Substitutions in a minibinder against a DUF5680 domain-containing protein

Target, a DUF5680 domain-containing protein: MGRRNQIMDLKNFLVKAKINTYASAGEGGEKVLEDGGREFVYKESKWVYRDKYFGFSPFVGQEVVWENNVITWGMNYYGCIISSNVDSKQLYHFLMQSLRLVSSERPFRGPDKFQKEEWVYVNESQGNTDNFDGIETIFLKNKKVYGLRYHGGVVGK

Starting binder: METFEELFERFELTPEQEARLDALLDRTEREFEEARARGASPEDITLVGLVAGVRLESFFWSNGYPELAEAASQMAEAFYEAYAYLKRRRARRR

In silico complex, binder last:
């Protein structure tokens, strides 16, 4: 086994938090801050998750997790719509659909691949939840229209 | 413009990196074989190459080869050039 039954660990909490965030799909679940950032917070038991980002395209952001008020994990990301001919609303909608498919095996960004009609999402990473980096890409009609790089892992004292 | 082969030849991967690259190429070859077996269209075959390009980009970036990562991120034609070269190079090592 490796995991404790009934006790939520980091990976399972991350999946719940990200699904809660991405299931709301940017349709009003986030808070606009005075510094111009946008923030989503999810709390459950001893765990707190925060995703905060700035900008529309390009955009930069950070996810962090606290366990009993002590920071334990984080991820930085930087993304950009690459094509000027793509409908950004449709692209971000597809991105959120893809991100909702996150699993505890790899609890950051979306699945290895997800396709819906002519939209294709791809996510490739190196490392593990403790120390990782990766790239996510969206193709529309076989043309790259979006890219994002991320990295993160456990945060020490 | 420098070809992928000319660019790649300026770098020396470690034996561990070579093994990981070989595994990535095997994965890509299997995906091409699977696509052909199901009668995939030219567009679907192109998509396999684009996905492989993302995987090569991630591999090179993570291992400290940003120039190779950039080359791998190119459109399908740039990918097929890189993929074909890497396959020929691997075969010469066998």
């Amino acid at each position: 086994m490796g995991r404790r039954n009934q006790i939520m660990d980091l990976k399972n909490f991350l999946v719940k938090a990200k699904i809660n965030t991405y299931a709301s799909a940017g349709e009003g679940g986030e808070k606009v801050l005075e510094d111009g950032g946008r923030e989503f917070v999810y709390k459950e038991s001893k765990w707190v998750y925060r995703d905060k980002y700035f900008g529309f395209s390009p955009f930069v952001g950070q996810e962090v997790v606290w366990e009993n008020n002590v920071i334990t994990w984080g991820m930085n990301y930087y993304g950009c719509i690459i094509s000027s001919n793509v409908d950004s609303k449709q692209l971000y909608h597809f991105l959120m659909q893809s991100l909702r498919l996150v699993s505890s095996e790899r609890p950051f960004r979306g699945p290895d691949k997800f396709q819906k009609e002519e939209w294709v999402y791809v996510n490739e990473s190196q490392g593990n939840t403790d120390n990782f980096d990766g790239i996510e890409t969206i193709f529309l009609k076989n043309k790259k229209v979006y890219g994002l790089r991320y990295h993160g892992g456990v945060v020490g004292k | 413009m420098e070809t992928f082969e000319e660019l790649f030849e300026r770098f020396e991967l470690t034996p561990e990196q070579e093994a990981r690259l070989d595994a990535l190429l095997d994965r890509t070859e299997r995906e091409f074989e699977e696509a052909r077996a199901r009668g995939a269209s030219p567009e679907d075959i192109t998509l396999v190459g684009l996905v492989a390009g993302v995987r090569l980009e991630s591999f090179f970036w993570s291992n400290g080869y940003p120039e190779l990562a950039e080359a791998a991120s190119q459109m399908a034609e740039a990918f097929y050039e890189a993929y074909a070269y890497l396959k020929r190079r691997r075969a010469r090592r066998r």

All structures and outcomes described here were predicted by computer models, and none was tested in an experiment.

1. Changing the binder's R to G at position 27, L to F at 47 and E to D at 57 ranked far worse than the start. R27 and E57 had formed salt bridges with target E124 and R149, while L47 lay against target V120. Shorter side chains may have broken those bridges, but the variant could not be placed reliably.

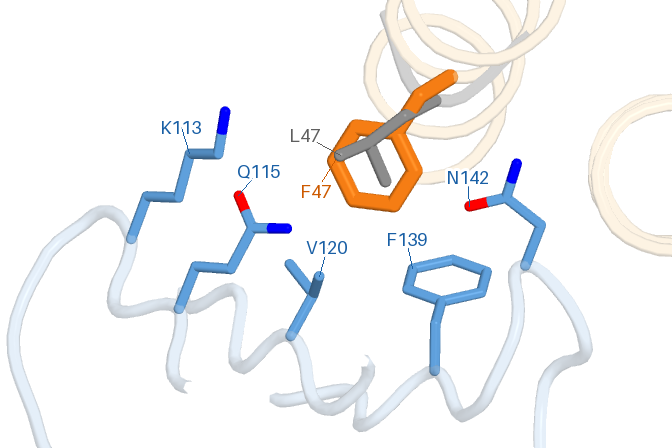
L to F at 47, overlaid on the earlier pose, with the old side chain gray, the new orange, and target K113, Q115, V120, F139 and N142 blue. In every panel, a dashed line is a polar contact in that particular model; the text follows the consensus of the predictions, so the two can differ.

2. With Q to E at position 17, W to L at 61 and E to R at 81, the design ranked far better and became the current lead. L61 kept tryptophan's contact with target R149, R81 reached target N142, and position 17 stayed outside the interface. The binder shifted, trading polar links from R20, R27 and E43 for additional packing by L50, V51 and V54 on helix 3, which may explain the gain.

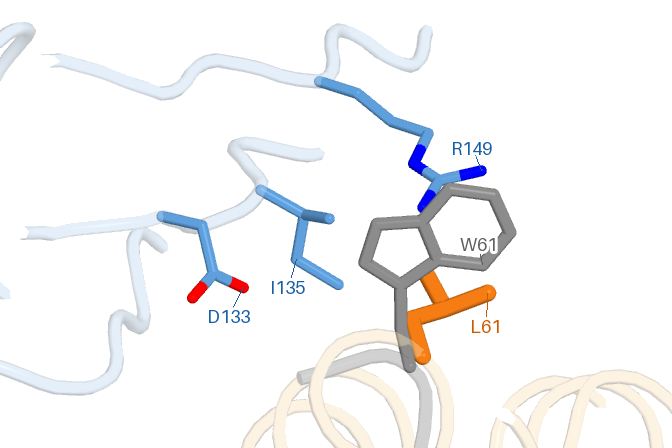
W to L at 61, beside target D133, I135 and R149.

3. Together, V to N at position 51, Y to H at 83 and A to T at 84 were predicted to be very damaging. V51 had rested on target K113 and V122, Y83 had engaged target V120 and the E117 backbone, and A84 was peripheral. No dependable complex emerged; the more polar replacements may have suited those valines poorly.

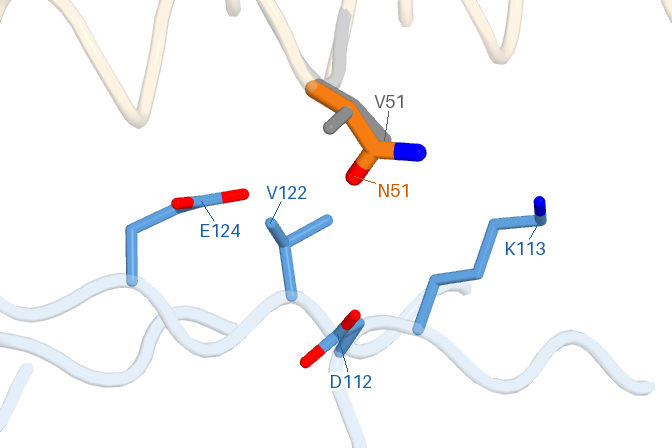
V to N at 51, overlaid on the earlier pose near target D112, K113, V122 and E124.

4. A variant with L to K at position 47, A to S at 76 and Y to F at 80 was predicted to bind far worse. Y80, on helix 4, had hydrogen-bonded to the target backbone at E118 and K141 while nestling among V120, F139, L140 and N142. In the shifted complex, K47 still met target V120, but neither S76 nor F80 held a contact. Losing the hydroxyl plausibly released an anchor.

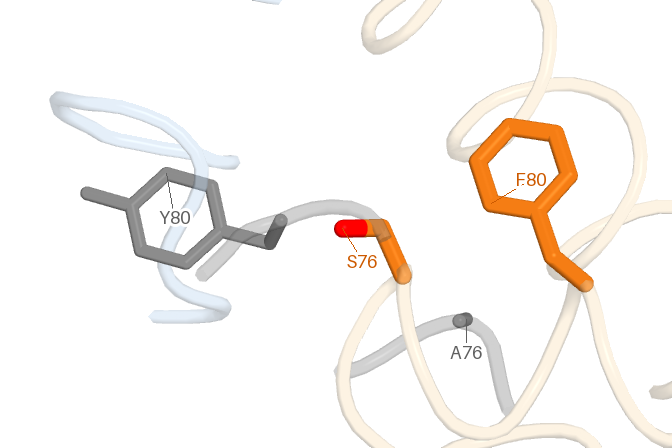
Y to F at 80 and A to S at 76, with the old binder overlaid on the new pose and no target residue near enough to draw.

5. The combination of R to Q at position 20, D to E at 26 and Y to F at 83 ranked far worse. Positions 20 and 26 had no lasting contacts before or after, and F83 lost tyrosine's hold on target E117 and V120. The contacts did not establish which substitution was responsible.

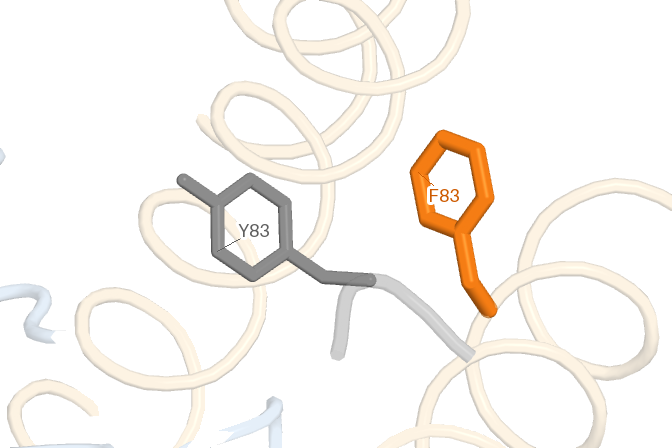
Y to F at 83, with the old binder overlaid on the new pose and no target residue within drawing range.

6. Substituting L to Y at position 47, S to Q at 62 and Y to L at 83 was predicted to be very harmful. L47 and Y83 had shared target V120, and S62 had hydrogen-bonded to target D133 beside Q126. Larger residues at 47 and 62 may have crowded the interface, though the variant's placement was uncertain.

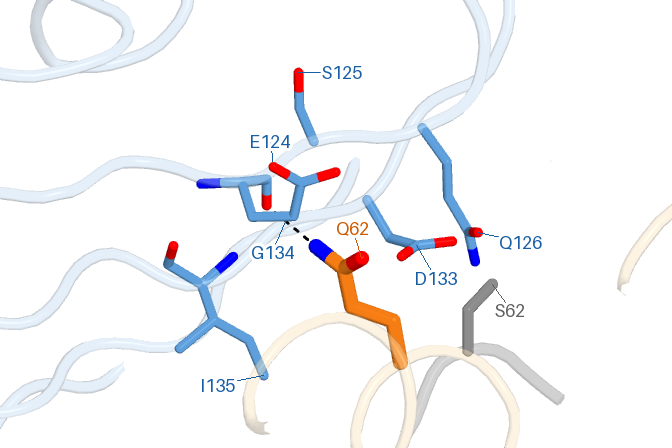
S to Q at 62, near target Q126, D133 and their neighbors.

7. The design carrying L to F at position 50, E to Y at 57 and R to Y at 81 was expected to be a much weaker binder. Aromatic rings replaced a leucine against target V120 and F139, a glutamate paired with target K144, and an arginine against target N142. Without a trustworthy structure, excess bulk and the lost charge pair remained only possible causes.

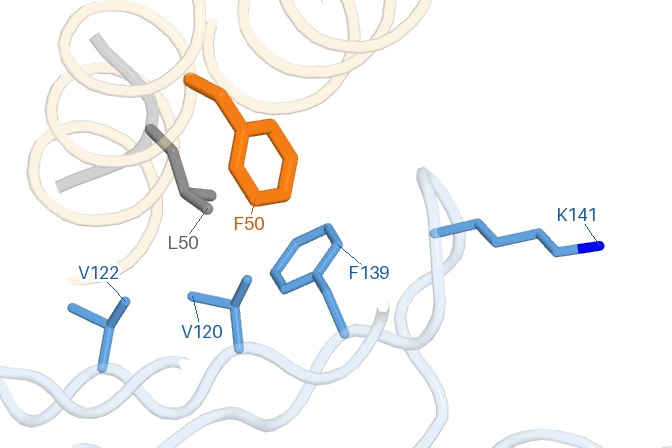
L to F at 50, beside target V120, V122, F139 and K141.

8. Combining L to R at position 25, D to E at 44 and Y to F at 83 ranked better, and all three entered the current lead. Positions 25 and 44 stayed clear of the target. F83 gave up the hydrogen bond to target E117 but lay against Q115, E118 and V120. Phenylalanine had also appeared in step 5, so its effect apparently depended on the accompanying substitutions.

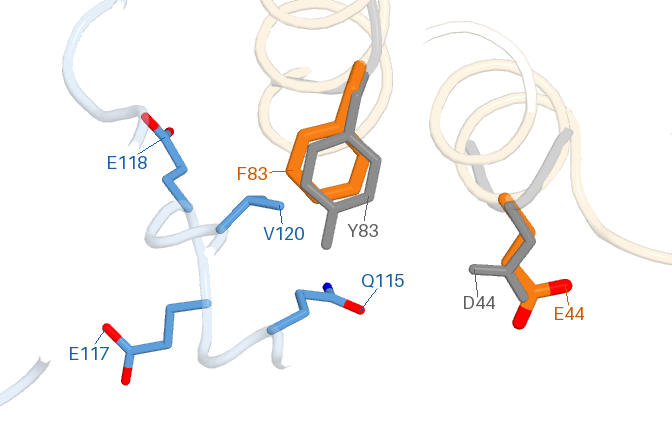
Y to F at 83 and D to E at 44, with target Q115, E117, E118 and V120.

9. The pair L to M at position 50 and S to F at 58 was predicted to bind far worse. M50 lacked leucine's contact with target V122. F58 touched more of the target but forfeited serine's hydrogen bond to the E124 backbone, and binder S62 lost target Q126 and D133. A small polar residue seemed better suited to this strand.

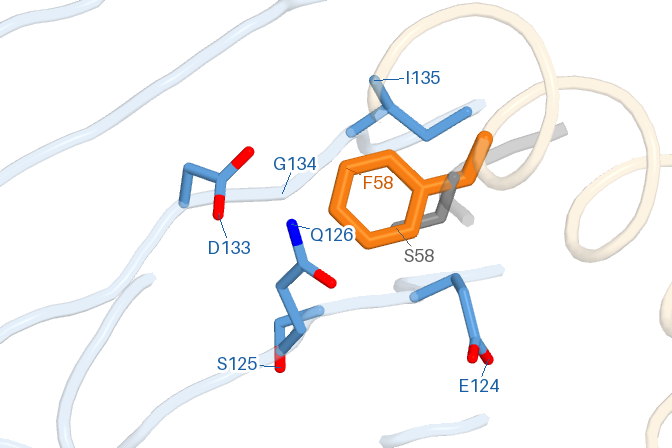
S to F at 58, against target E124 to Q126 and D133 to I135.

10. Introducing V to R at position 51 and R to N at 81 ranked far worse. R51 retained target K113 and V122 and added salt bridges to D112 and E124, while N81 still touched target N142. These contacts did not explain the result, although stripping water from arginine can cost more than its bridges repay.

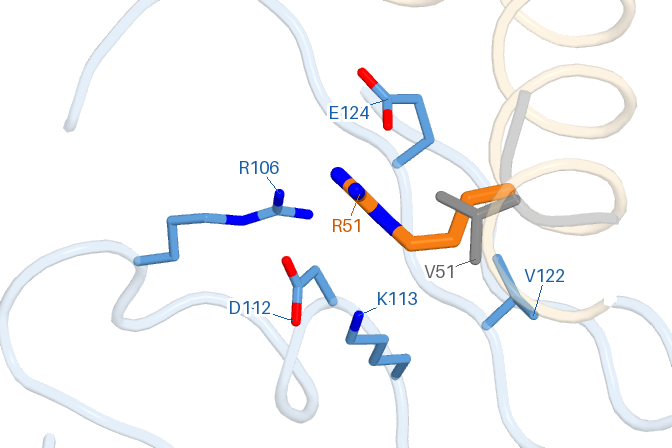
V to R at 51, among target R106, D112, K113, V122 and E124.

11. Changing L to D at position 47 and F to Q at 59 was predicted to be highly damaging. L47 had covered target Q115 and V120, whereas F59 only grazed target Q126. The binding arrangement became uncertain. A carboxylate probably suited the valine poorly, and losing F59 may have loosened the binder's own fold.

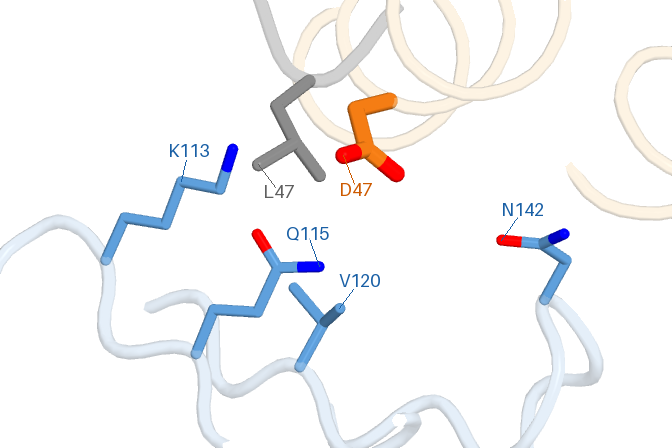
L to D at 47, near target K113, Q115, V120 and N142.

12. With E to G at position 57, F to V at 83 and R to V at 88, a far weaker binder was expected. The substitutions removed the groups forming salt bridges to target K144 and E118, along with the ring against target Q115 and V120. Glycine may also have destabilized helix 3, and no convincing complex was found.

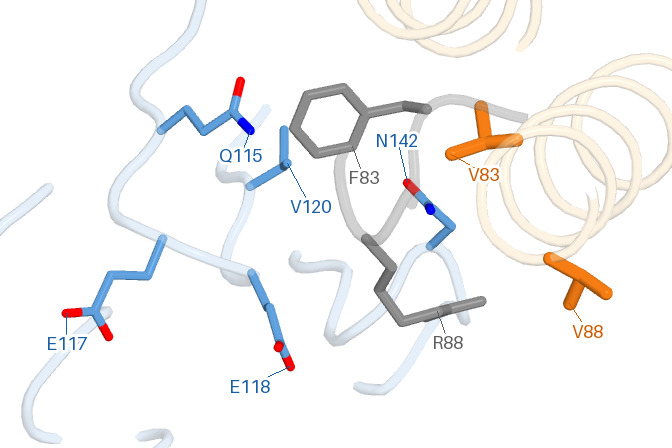
F to V at 83 and R to V at 88, with target Q115, E117, E118, V120 and N142.

13. The substitutions A to I at position 76 and Y to R at 80 ranked far worse. A76 had just brushed target F139, next to the site filled by Y80. The variant had no reliable placement; arginine presumably could not reproduce tyrosine's combined ring packing and backbone hydrogen bonds.

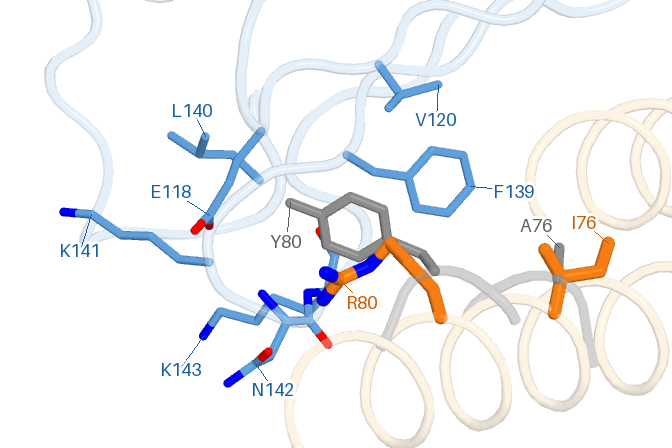
Y to R at 80 and A to I at 76, overlaid on the earlier pose near target E118, V120 and F139 to K143.

14. Pairing V to S at position 54 with Y to Q at 80 was predicted to be very harmful. V54 had contacted target V122, E124, I135 and F139, but S54 kept only F139. Q80 replaced tyrosine's network with a hydrogen bond to the target N142 backbone. The binder shifted, probably because both sites lost nonpolar surface.

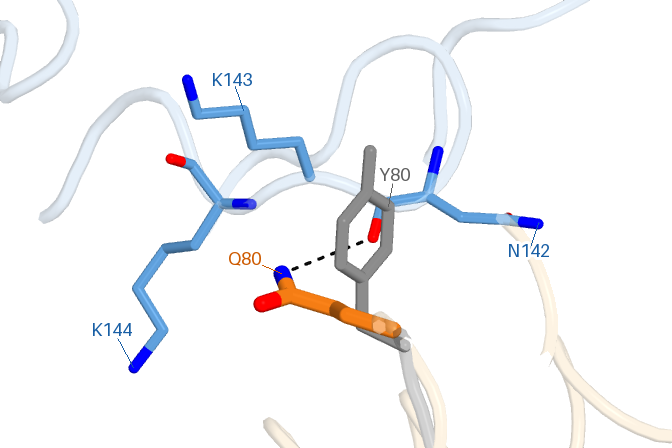
Y to Q at 80, with the old binder overlaid on the new pose near target N142, K143 and K144.

15. A design with L to K at position 24 and K to Y at 87 was predicted to bind better and became the current lead. K24 hydrogen-bonded to target Q126, which leucine had not engaged, and Y87 extended its position's contact from target E117 to E118 as well. Binder R27 also paired with target D112, and L61 reached target I135. Either substitution may have helped by extending the interface's edges.

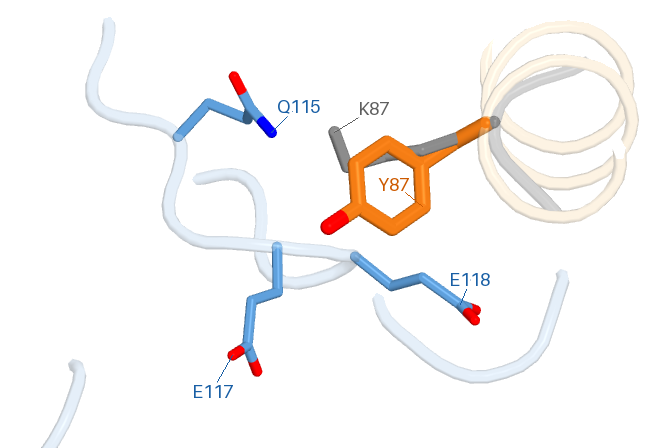
K to Y at 87, beside target Q115, E117 and E118.

16. Together, V to I at position 54, L to K at 61 and S to P at 62 ranked far worse. I54 exchanged target E124 for T137. K61 only skimmed target R149, where leucine had packed against both it and I135, and P62 lost the hydrogen bond to target D133. Proline may also have distorted the helix.

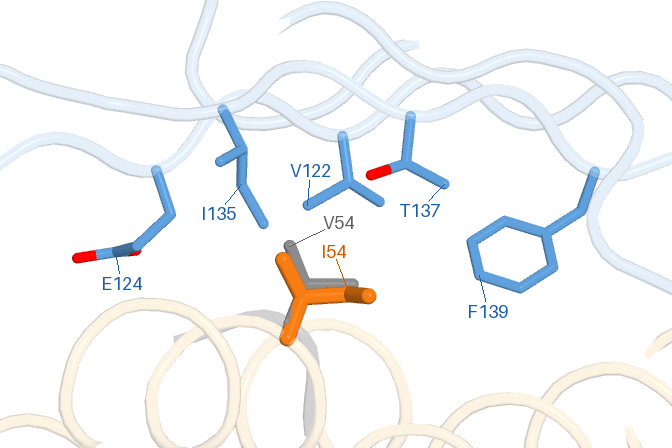
V to I at 54, among target V122, E124, I135, T137 and F139.

17. Substituting L to Y at position 61, S to W at 73 and R to E at 81 was predicted to be strongly damaging. Y61 added a hydrogen bond to target R149, but W73 traded one to target K144 for packing, and E81 lost target N142. The binder moved, separating L47 from target Q115 and L50 from target V120, perhaps through added bulk or the reversed charge.

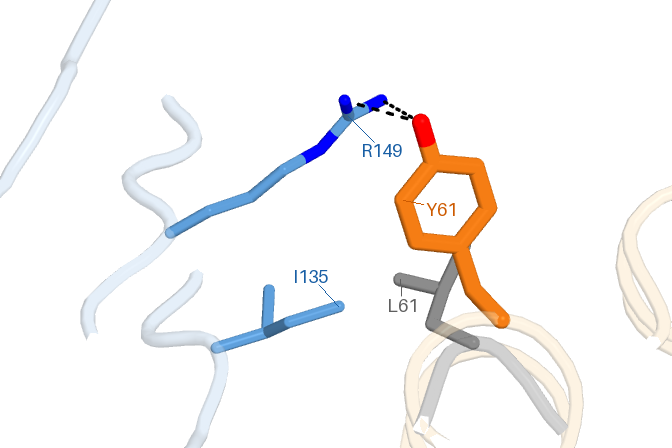
L to Y at 61, beside target I135 and R149.

The best design came from step 15, carried the substitutions of steps 2, 8 and 15, and ranked far better than the start: METFEELFERFELTPEEEARLDAKRDRTEREFEEARARGASPEEITLVGLVAGVRLESFFLSNGYPELAEAASQMAEAFYRAFAYLYRRRARRR

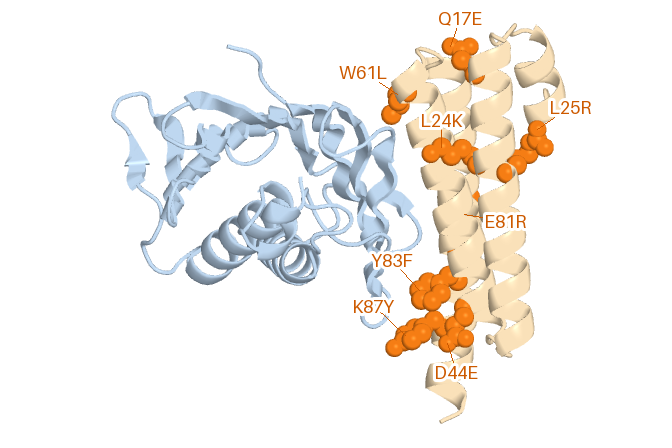
The final complex, with the target pale blue, the binder pale orange and side chains that differ from the start as orange spheres.

The predictions favored aliphatic binder residues at 47, 50, 51 and 54, covering the target's strand residues V120, V122, I135 and F139, with leucine at 61 against target I135 and R149. They also favored small hydrogen-bonding side chains at 58 and 62, facing target E124, Q126 and D133, and glutamate at 57 opposite target K144.

On helix 4, the preference was for tyrosine at 80, both packing and bonding to the target backbone, and for aromatic rings at 83 and 87 along the target's E117–E118 loop. Binder K24, R27, R55, R81 and R88 met acidic or polar target residues around this core.

Designs that put charged, polar or bulky residues into the aliphatic patch, or replaced S58, S62 or Y80, ranked far worse, even when they gained contacts. The predictions argued for avoiding such changes, with the caution that no substitution was tried alone.